Biochemist: The target is a bacterial tRNA-specific adenosine deaminase: MNDESWMRLALEAAGTCLEVDEVPVGAVVVINGQLVAQAGNRVRTDCDPTAHAEIIALRAAARQVGNYRLTEATLYVTLEPCAMCAGALVQARIQRLVFGAADPKAGAVVSHFGLCTASVLNHRLLVTGGVLAEACGDLLRDFFRQRRNLTTE

The starting minibinder is: SHYTLEDIEDILMYVMLEVMEPDPDVEESIEALEDALNLLEQMLDDPDITDYQREQYQQIYAKTEQHLEMQKNGDDNADILRTLQEANAAI

Structure prediction before any mutation:
């Protein structure tokens, strides 16, 4: 499978967030061409400010592998990781990050900080952005547009 | 008022995402920002808000209004995005 195929699986996980009123962000972890973990946002559902799709997927992948170091893993996520998640990817020794839409508010990889490629960190990962960016961005824009429509009724 | 800063933040996030489109819908962005200002006005009219909340809401209102005027004037997209990020940071 190619990057777009994996990002479509991340988009499926993002879509399930809509059923529980979560911001629709989805993530998958892939190792050796195999899907190891798939998760959507759960911050409101779990009452957990750290329950971003990336964190849930990383925890599940580490448990599945039996190692907190995921040195052969690629993480696909529909929205550019925030500072917390970017730091978690470094801690997990993720080999490669692939993201969909840039996050102008909180994105910490290309929009702000440059966290995943900073030379002072103990691990740097390969970064690819923009994979299915239109579809990933549309899902978020539609979610927030609908929230606005409901608020202003 | 049952409106919250989360409602404002959601609207500003929509506008930030729209501004980043290759062909942004400026009219819809203006409408969304006007909705945000209207919600903030209703939040400011609540007699039960604290002085801290009033000052916070006023600051967000001023930044959002500044951004709305930049959209109407057709200012540069980089400047537009920056002022919107500043309005959101006040939340």
């Amino acid at each position: 499978m190619n990057d777009e195929s994996w990002m479509r699986l991340a988009l499926e996980a993002a879509g399930t967030c809509l059923e529980v009123d979560e911001v629709p962000v989805g993530a998958v972890v892939v190792i050796n061409g195999q899907l190891v973990a798939q998760a959507g946002n759960r911050v409101r559902t779990d009452c957990d400010p750290t329950a971003h799709a990336e964190i849930i997927a990383l925890r599940a992948a580490a448990r599945q592998v039996g190692n907190y170091r995921l040195t052969e893993a690629t993480l696909y996520v529909t929205l550019e990781p925030c500072a917390m998640c970017a730091g978690a990817l470094v801690q997990a020794r993720i080999q490669r990050l692939v993201f969909g839409a840039a996050d102008p508010k909180a994105g910490a990889v290309v929009s702000h900080f440059g966290l995943c490629t900073a030379s002072v960190l103990n691990h740097r990962l390969l970064v690819t952005g923009g994979v299915l960016a239109e579809a990933c961005g549309d899902l978020l824009r539609d979610f927030f547009r609908q929230r606005r429509n409901l608020t202003t009724e | 008022s049952h409106y919250t800063l989360e409602d404002i933040e959601d609207i500003l996030m929509y506008v930030m995402l729209e501004v980043m489109e290759p062909d942004p819908d400026v009219e819809e962005s203006i409408e969304a920002l006007e909705d945000a200002l209207n919600l903030l006005e209703q939040m400011l009219d609540d007699p039960d808000i604290t002085d801290y909340q009033r000052e916070q809401y006023q600051q967000i209102y001023a930044k959002t209004e500044q951004h709305l005027e930049m959209q109407k004037n057709g200012d540069d997209n980089a400047d537009i995005l920056r002022t919107l990020q500043e309005a959101n940071a006040a939340i």

All structures and binding outcomes here are computed, not measured.

The first design combines binder edits Y14->V, L39->M and N88->F. Y14 rests against target R141, F144 and R145, L39 grazes target T151, and N88 touches target K105. By your best estimate, does this strengthen, weaken or preserve binding?

Structural biologist: Weakens, by this estimate, so the start remains our baseline. M39 sits closer against T151 and F88 keeps K105, but V14 loses R141. Valine may be too short, though any of the edits could be responsible.

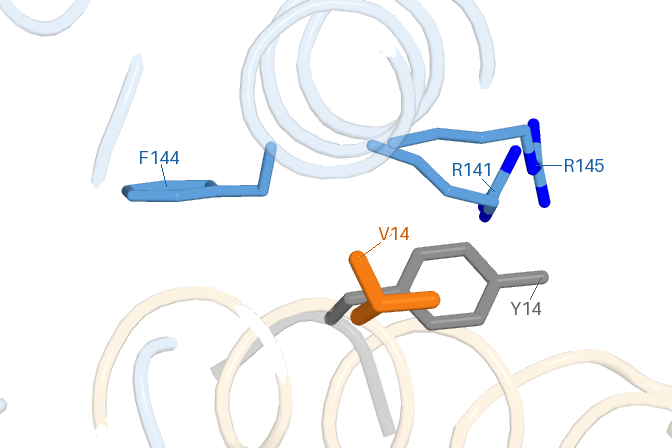
Y14->V beside target R141, F144 and R145, with the old side chain gray, the new one orange and target residues blue. In every panel, a dashed line is a polar contact in that particular model; the description keeps to bonds found in a majority of the models.

Biochemist: What happens to binding with Y14->E alone, replacing that same helix 1 ring?

Structural biologist: It is predicted to improve, and E14 joins the baseline. Glutamate still touches target F144 and R145 and adds salt bridges to R145 and R148. Negative charge likely suits this arginine-rich target helix.

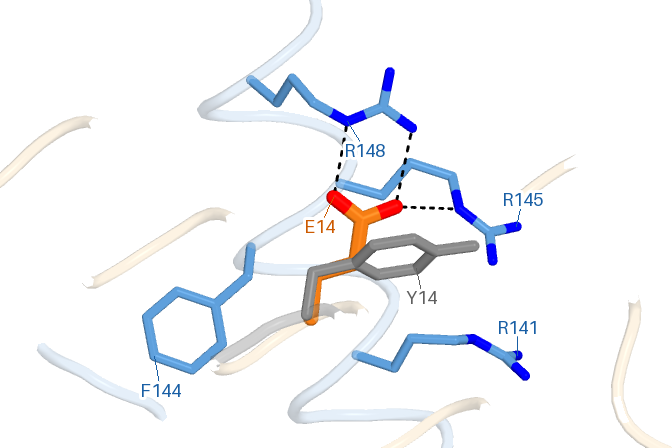
Y14->E beside target R141, F144, R145 and R148.

Biochemist: L17 nestles against target L140, R141 and F144, E28 pairs with target R145 and R148, and N88 meets target K105. How would you characterise the impact of L17->A, E28->D and N88->A?

Structural biologist: The modelled bound state is destabilised. A88 still touches K105, but A17 keeps only R141, and D28 only R145. The shorter side chains plausibly sacrifice hydrophobic packing and reach.

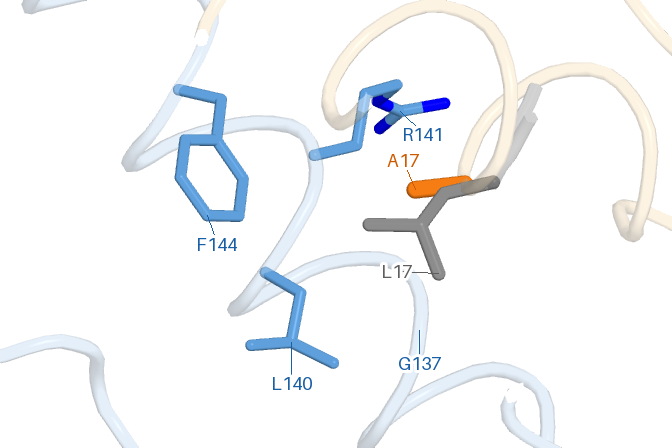
L17->A near target L140, R141 and F144.

Biochemist: Would you estimate that E14->R, replacing the partner of target R145 and R148, strengthens, weakens or preserves binding?

Structural biologist: Weakens it greatly, by this prediction. No reliable bound arrangement emerges, probably because the new positive charge repels those arginines.

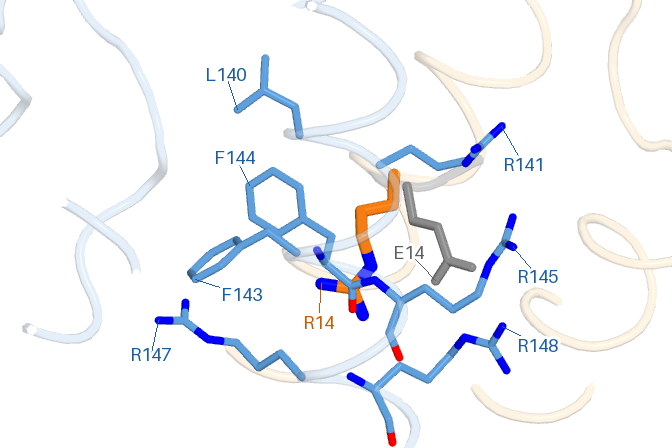
E14->R overlaid on the baseline pose, near target R141, F144, R145 and R148.

Biochemist: In helix 4, N88 leans on target K105. What happens with N88->E?

Structural biologist: Predicted binding stays about level, so we keep N88. Glutamate adds a salt bridge to K105, but the cost of shedding water may offset the attraction.

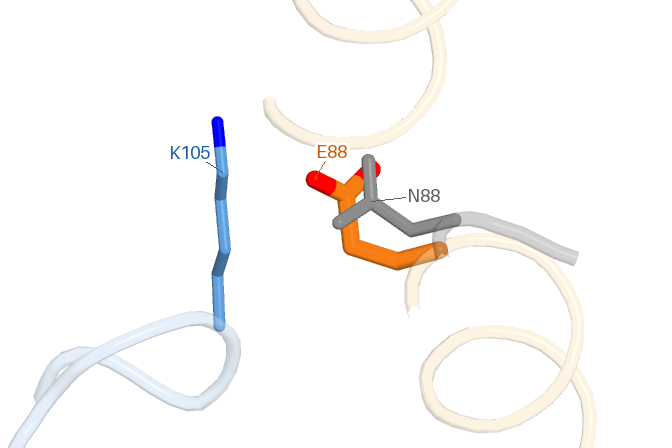
N88->E beside target K105.

Biochemist: Nearby, Q85 hydrogen-bonds to the backbone of target P104. How does Q85->L affect the bound state?

Structural biologist: Its computed stability is essentially unaltered, and Q85 stays. Leucine lies against P104, so nonpolar contact may compensate for the lost hydrogen bond.

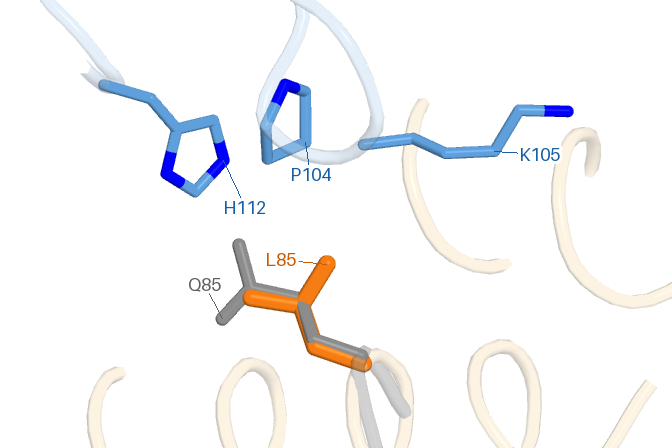
Q85->L near target P104, K105 and H112.

Biochemist: L39, in helix 2, only brushes target T151 and T152. What is your estimate for L39->K?

Structural biologist: Much weaker predicted binding. Lysine hydrogen-bonds to both threonines, while binder D35 loses contact with T152. These contacts don't explain so large a drop.

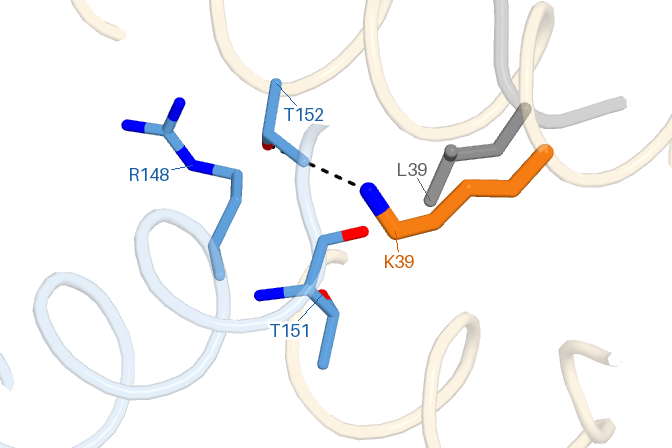
L39->K near target R148, T151 and T152.

Biochemist: Y3, in the binder's opening loop, lies against target T151. What happens with Y3->D?

Structural biologist: Binding is expected to deteriorate. Aspartate finds no lasting target contact, suggesting that the ring supplies useful packing at this edge.

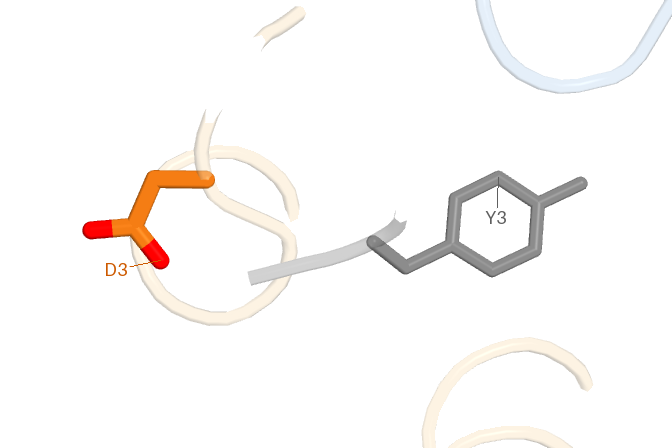
Y3->D, with the baseline binder overlaid on the new pose.

Biochemist: D7 skims target T151, and E31 skims target R148. E21 pairs with target R141 but sits near the target's acidic E134 and D138. What is the impact of D7->E, E21->D and E31->Q?

Structural biologist: The modelled complex is destabilised. The edited positions keep much the same contacts, including the like-charge proximity at 21, so the cause is unclear.

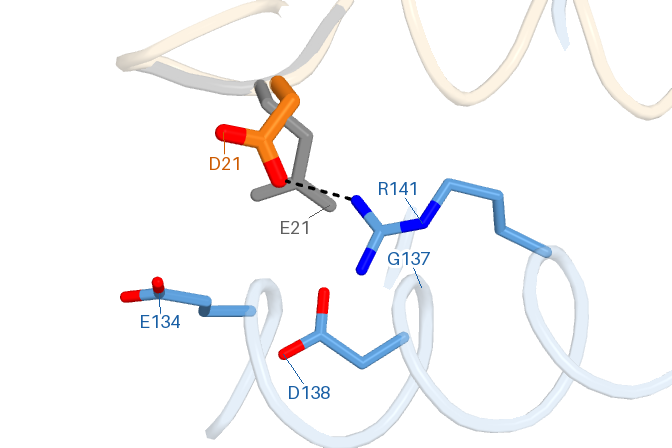
E21->D near target E134, D138 and R141.

Biochemist: Do E14->D, E21->L and Q85->N together strengthen, weaken or preserve binding? On the target, E14 bridges to R145 and R148, E21 to R141, and Q85 bonds to the P104 backbone.

Structural biologist: They weaken it sharply, by this estimate. D14 and N85 keep those interactions, while L21 touches R141 without a salt bridge. That loss, or poorer geometry from the shorter side chains, may contribute.

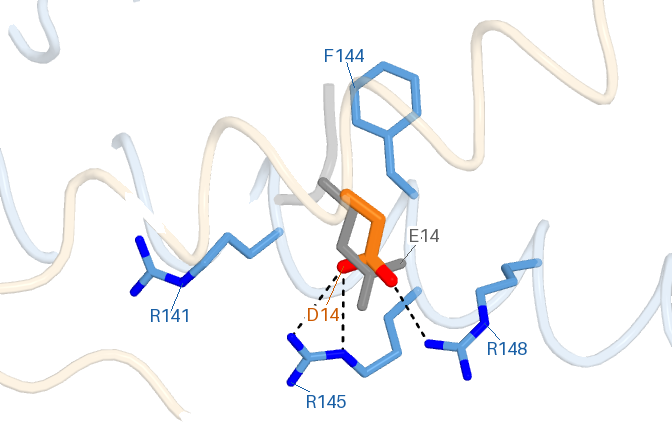
E14->D beside target R141, F144, R145 and R148.

Biochemist: D10 touches target F144 and pairs with R147, E28 pairs with target R145 and R148, and A32 abuts R148. What happens with D10->N, E28->R and A32->E?

Structural biologist: Predicted binding deteriorates severely, leaving no trustworthy pose. Neutralising D10 and reversing the charge at 28 probably undermine attraction to the arginines, and E32 may crowd R148, but these effects can't be separated.

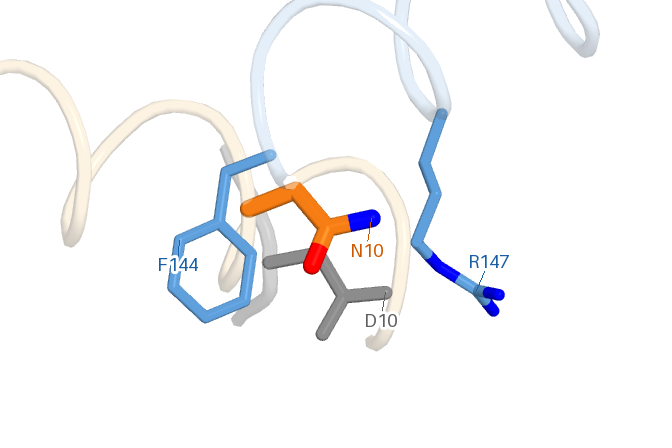
D10->N beside target F144 and R147.

Biochemist: How would you characterise E14->D, E28->R and L39->F? Both glutamates pair with target R145 and R148, while L39 grazes target T151 and T152.

Structural biologist: The computed bound state is greatly destabilised, and the binder cannot be placed with confidence. R28 is again a suspect, facing positive charges, though no design isolates it.

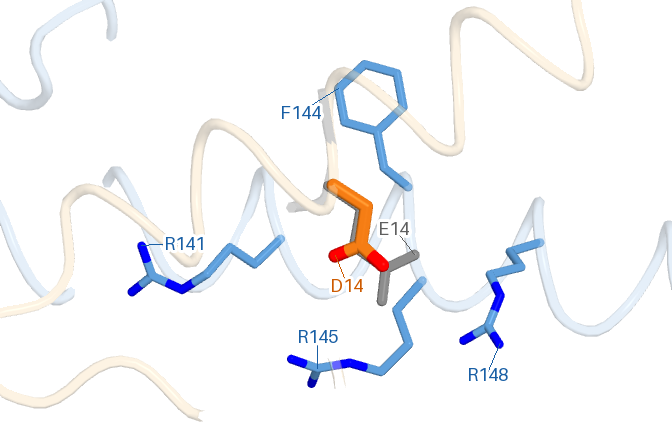
E14->D near target R141, F144, R145 and R148.

Biochemist: M13, in helix 1, contacts target K105 and F144. Your best estimate for M13->I?

Structural biologist: Weaker binding, by this prediction. Isoleucine touches the same residues, so the contacts offer no explanation. Flexible methionine may simply fit better than a branched side chain.

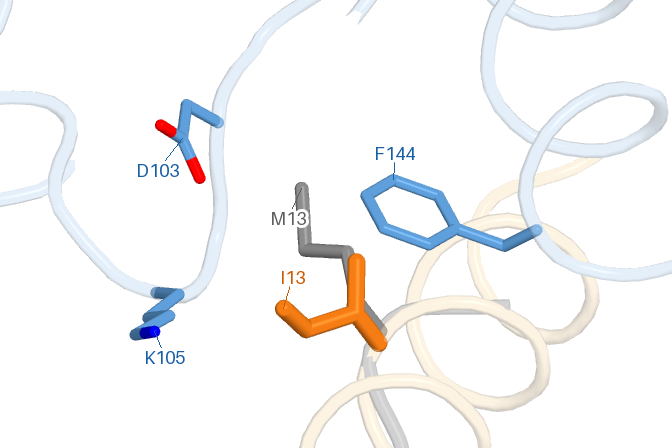
M13->I near target D103, K105 and F144.

Biochemist: What happens with E21->K, H67->A and R82->K? Loop residue E21 pairs with target R141, near E134 and D138. Binder H67 and R82, in helices 3 and 4, make no consistent target contact.

Structural biologist: Predicted binding improves, and all three edits join the baseline. K21 forms salt bridges with E134 and D138, although it now sits near the like-charged R141. Turning repulsion from those acids into attraction is the likeliest reason, but the other edits may contribute.

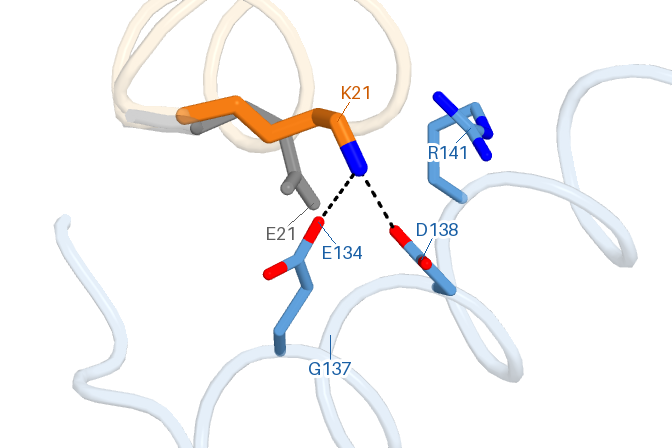
E21->K near target E134, D138 and R141.

Biochemist: E14 now touches target R141 as well as F144, and still bridges to R145 and R148. D7 and L39 lightly brush target T151. What is the impact of D7->L, E14->K and L39->H?

Structural biologist: The modelled complex is heavily destabilised, with no dependable arrangement. As with arginine, positive charge at binder position 14 is the probable problem.

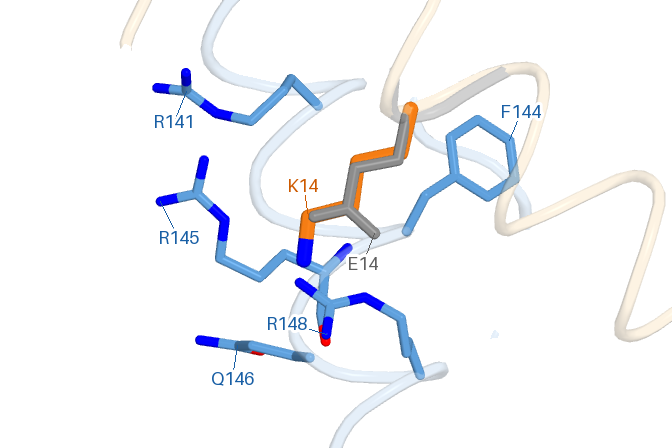
E14->K overlaid on the baseline pose, near target R141, F144, R145 and R148.

Biochemist: Would D10->N, E14->W and E31->D strengthen, weaken or preserve binding? On the target, D10 pairs with R147, E14 with R145 and R148, and E31 hardly reaches R148.

Structural biologist: Weaken it, by this estimate. W14 covers target R141, F144 and R145 and hydrogen-bonds to the R141 backbone, but binder positions 10, 14 and 21 lose their salt bridges. Packing apparently doesn't make up for that.

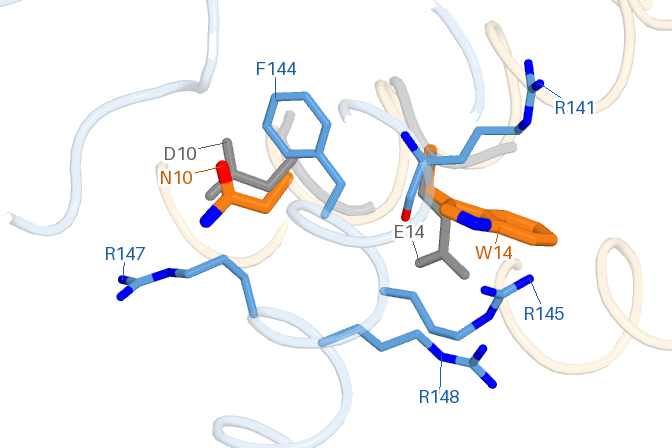
E14->W and D10->N near target R141, F144, R145, R147 and R148.

Biochemist: What happens with I11->W, E14->W and K21->H? I11 touches target R148, E14 bridges to target R145 and R148, and K21 to target E134 and D138.

Structural biologist: Binding is predicted to deteriorate greatly. W11 extends to target T151 and T152, and both W14 and H21 hydrogen-bond to target R141. Losing the charge pairs at 14 and 21 likely outweighs these gains.

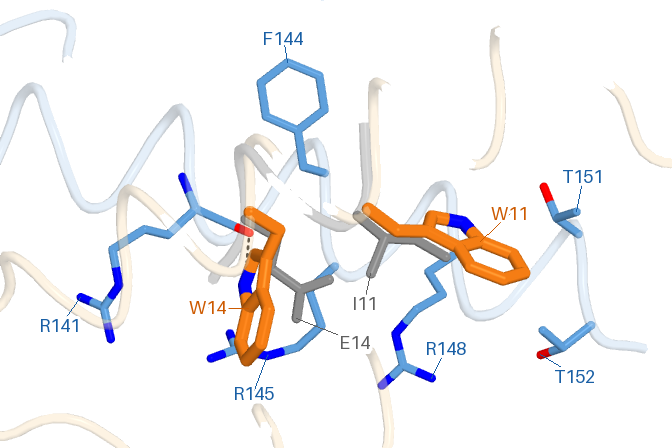
E14->W and I11->W near target R141, F144, R145, R148, T151 and T152.

Biochemist: E9 forms a salt bridge with target K105, which N88 also touches, and M20 rests on target P104. How would you characterise E9->Y, M20->F and N88->Y?

Structural biologist: The predicted bound state is strongly destabilised. Y9 makes no stable target contact, F20 shifts to target A102, and Y88 stays on K105. The lost salt bridge and a poor fit of bulky rings along this target loop are both plausible causes.

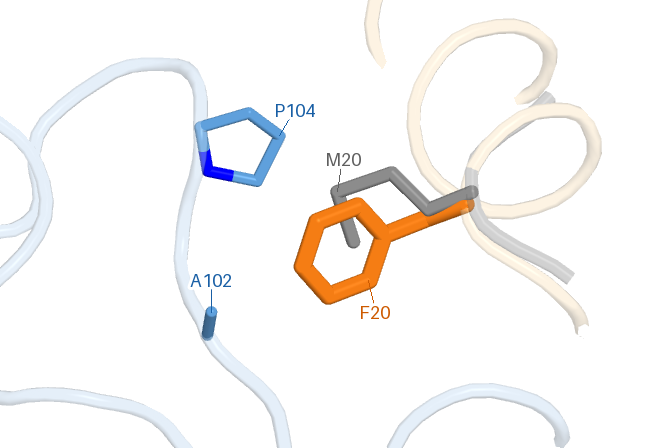
M20->F beside target A102 and P104.

Biochemist: Which design is best overall?

Structural biologist: The one carrying Y14->E, E21->K, H67->A and R82->K. It is predicted to bind far better than the start, with a confidently modelled interface: SHYTLEDIEDILMEVMLEVMKPDPDVEESIEALEDALNLLEQMLDDPDITDYQREQYQQIYAKTEQALEMQKNGDDNADILKTLQEANAAI

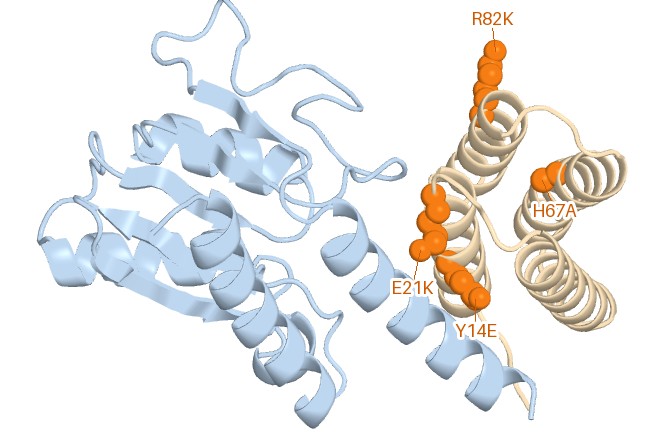
The whole final complex, with the target pale blue, the binder pale orange and side chains that differ from the start as orange spheres.

Biochemist: What does this target want from a binder?

Structural biologist: The predictions favor an acidic face against target R141, R145, R147 and R148, supplied by binder D10, E14, E18, E28 and D35. Glutamate at 14 has the clearest support. Charge matching appears to be local, since the best design puts lysine at 21, beside target E134 and D138, although that edit is never tested alone.

They also favor keeping the packing around those charges: methionine at 13 against target K105 and F144, tyrosine at 3 against target T151, and probably leucine at 17 against target L140 and R141. At the target's loop, binder M16, M20 and L81 give P104 a nonpolar surface while E9 pairs with K105. Binder positions 85 and 88 tolerate leucine and glutamate respectively, without clear gain.

The predictions argue against positive charge at binder position 14, lysine at 39 and probably arginine at 28. Designs that trade salt bridges for bulky aromatic rings also fare poorly, even when they add contacts.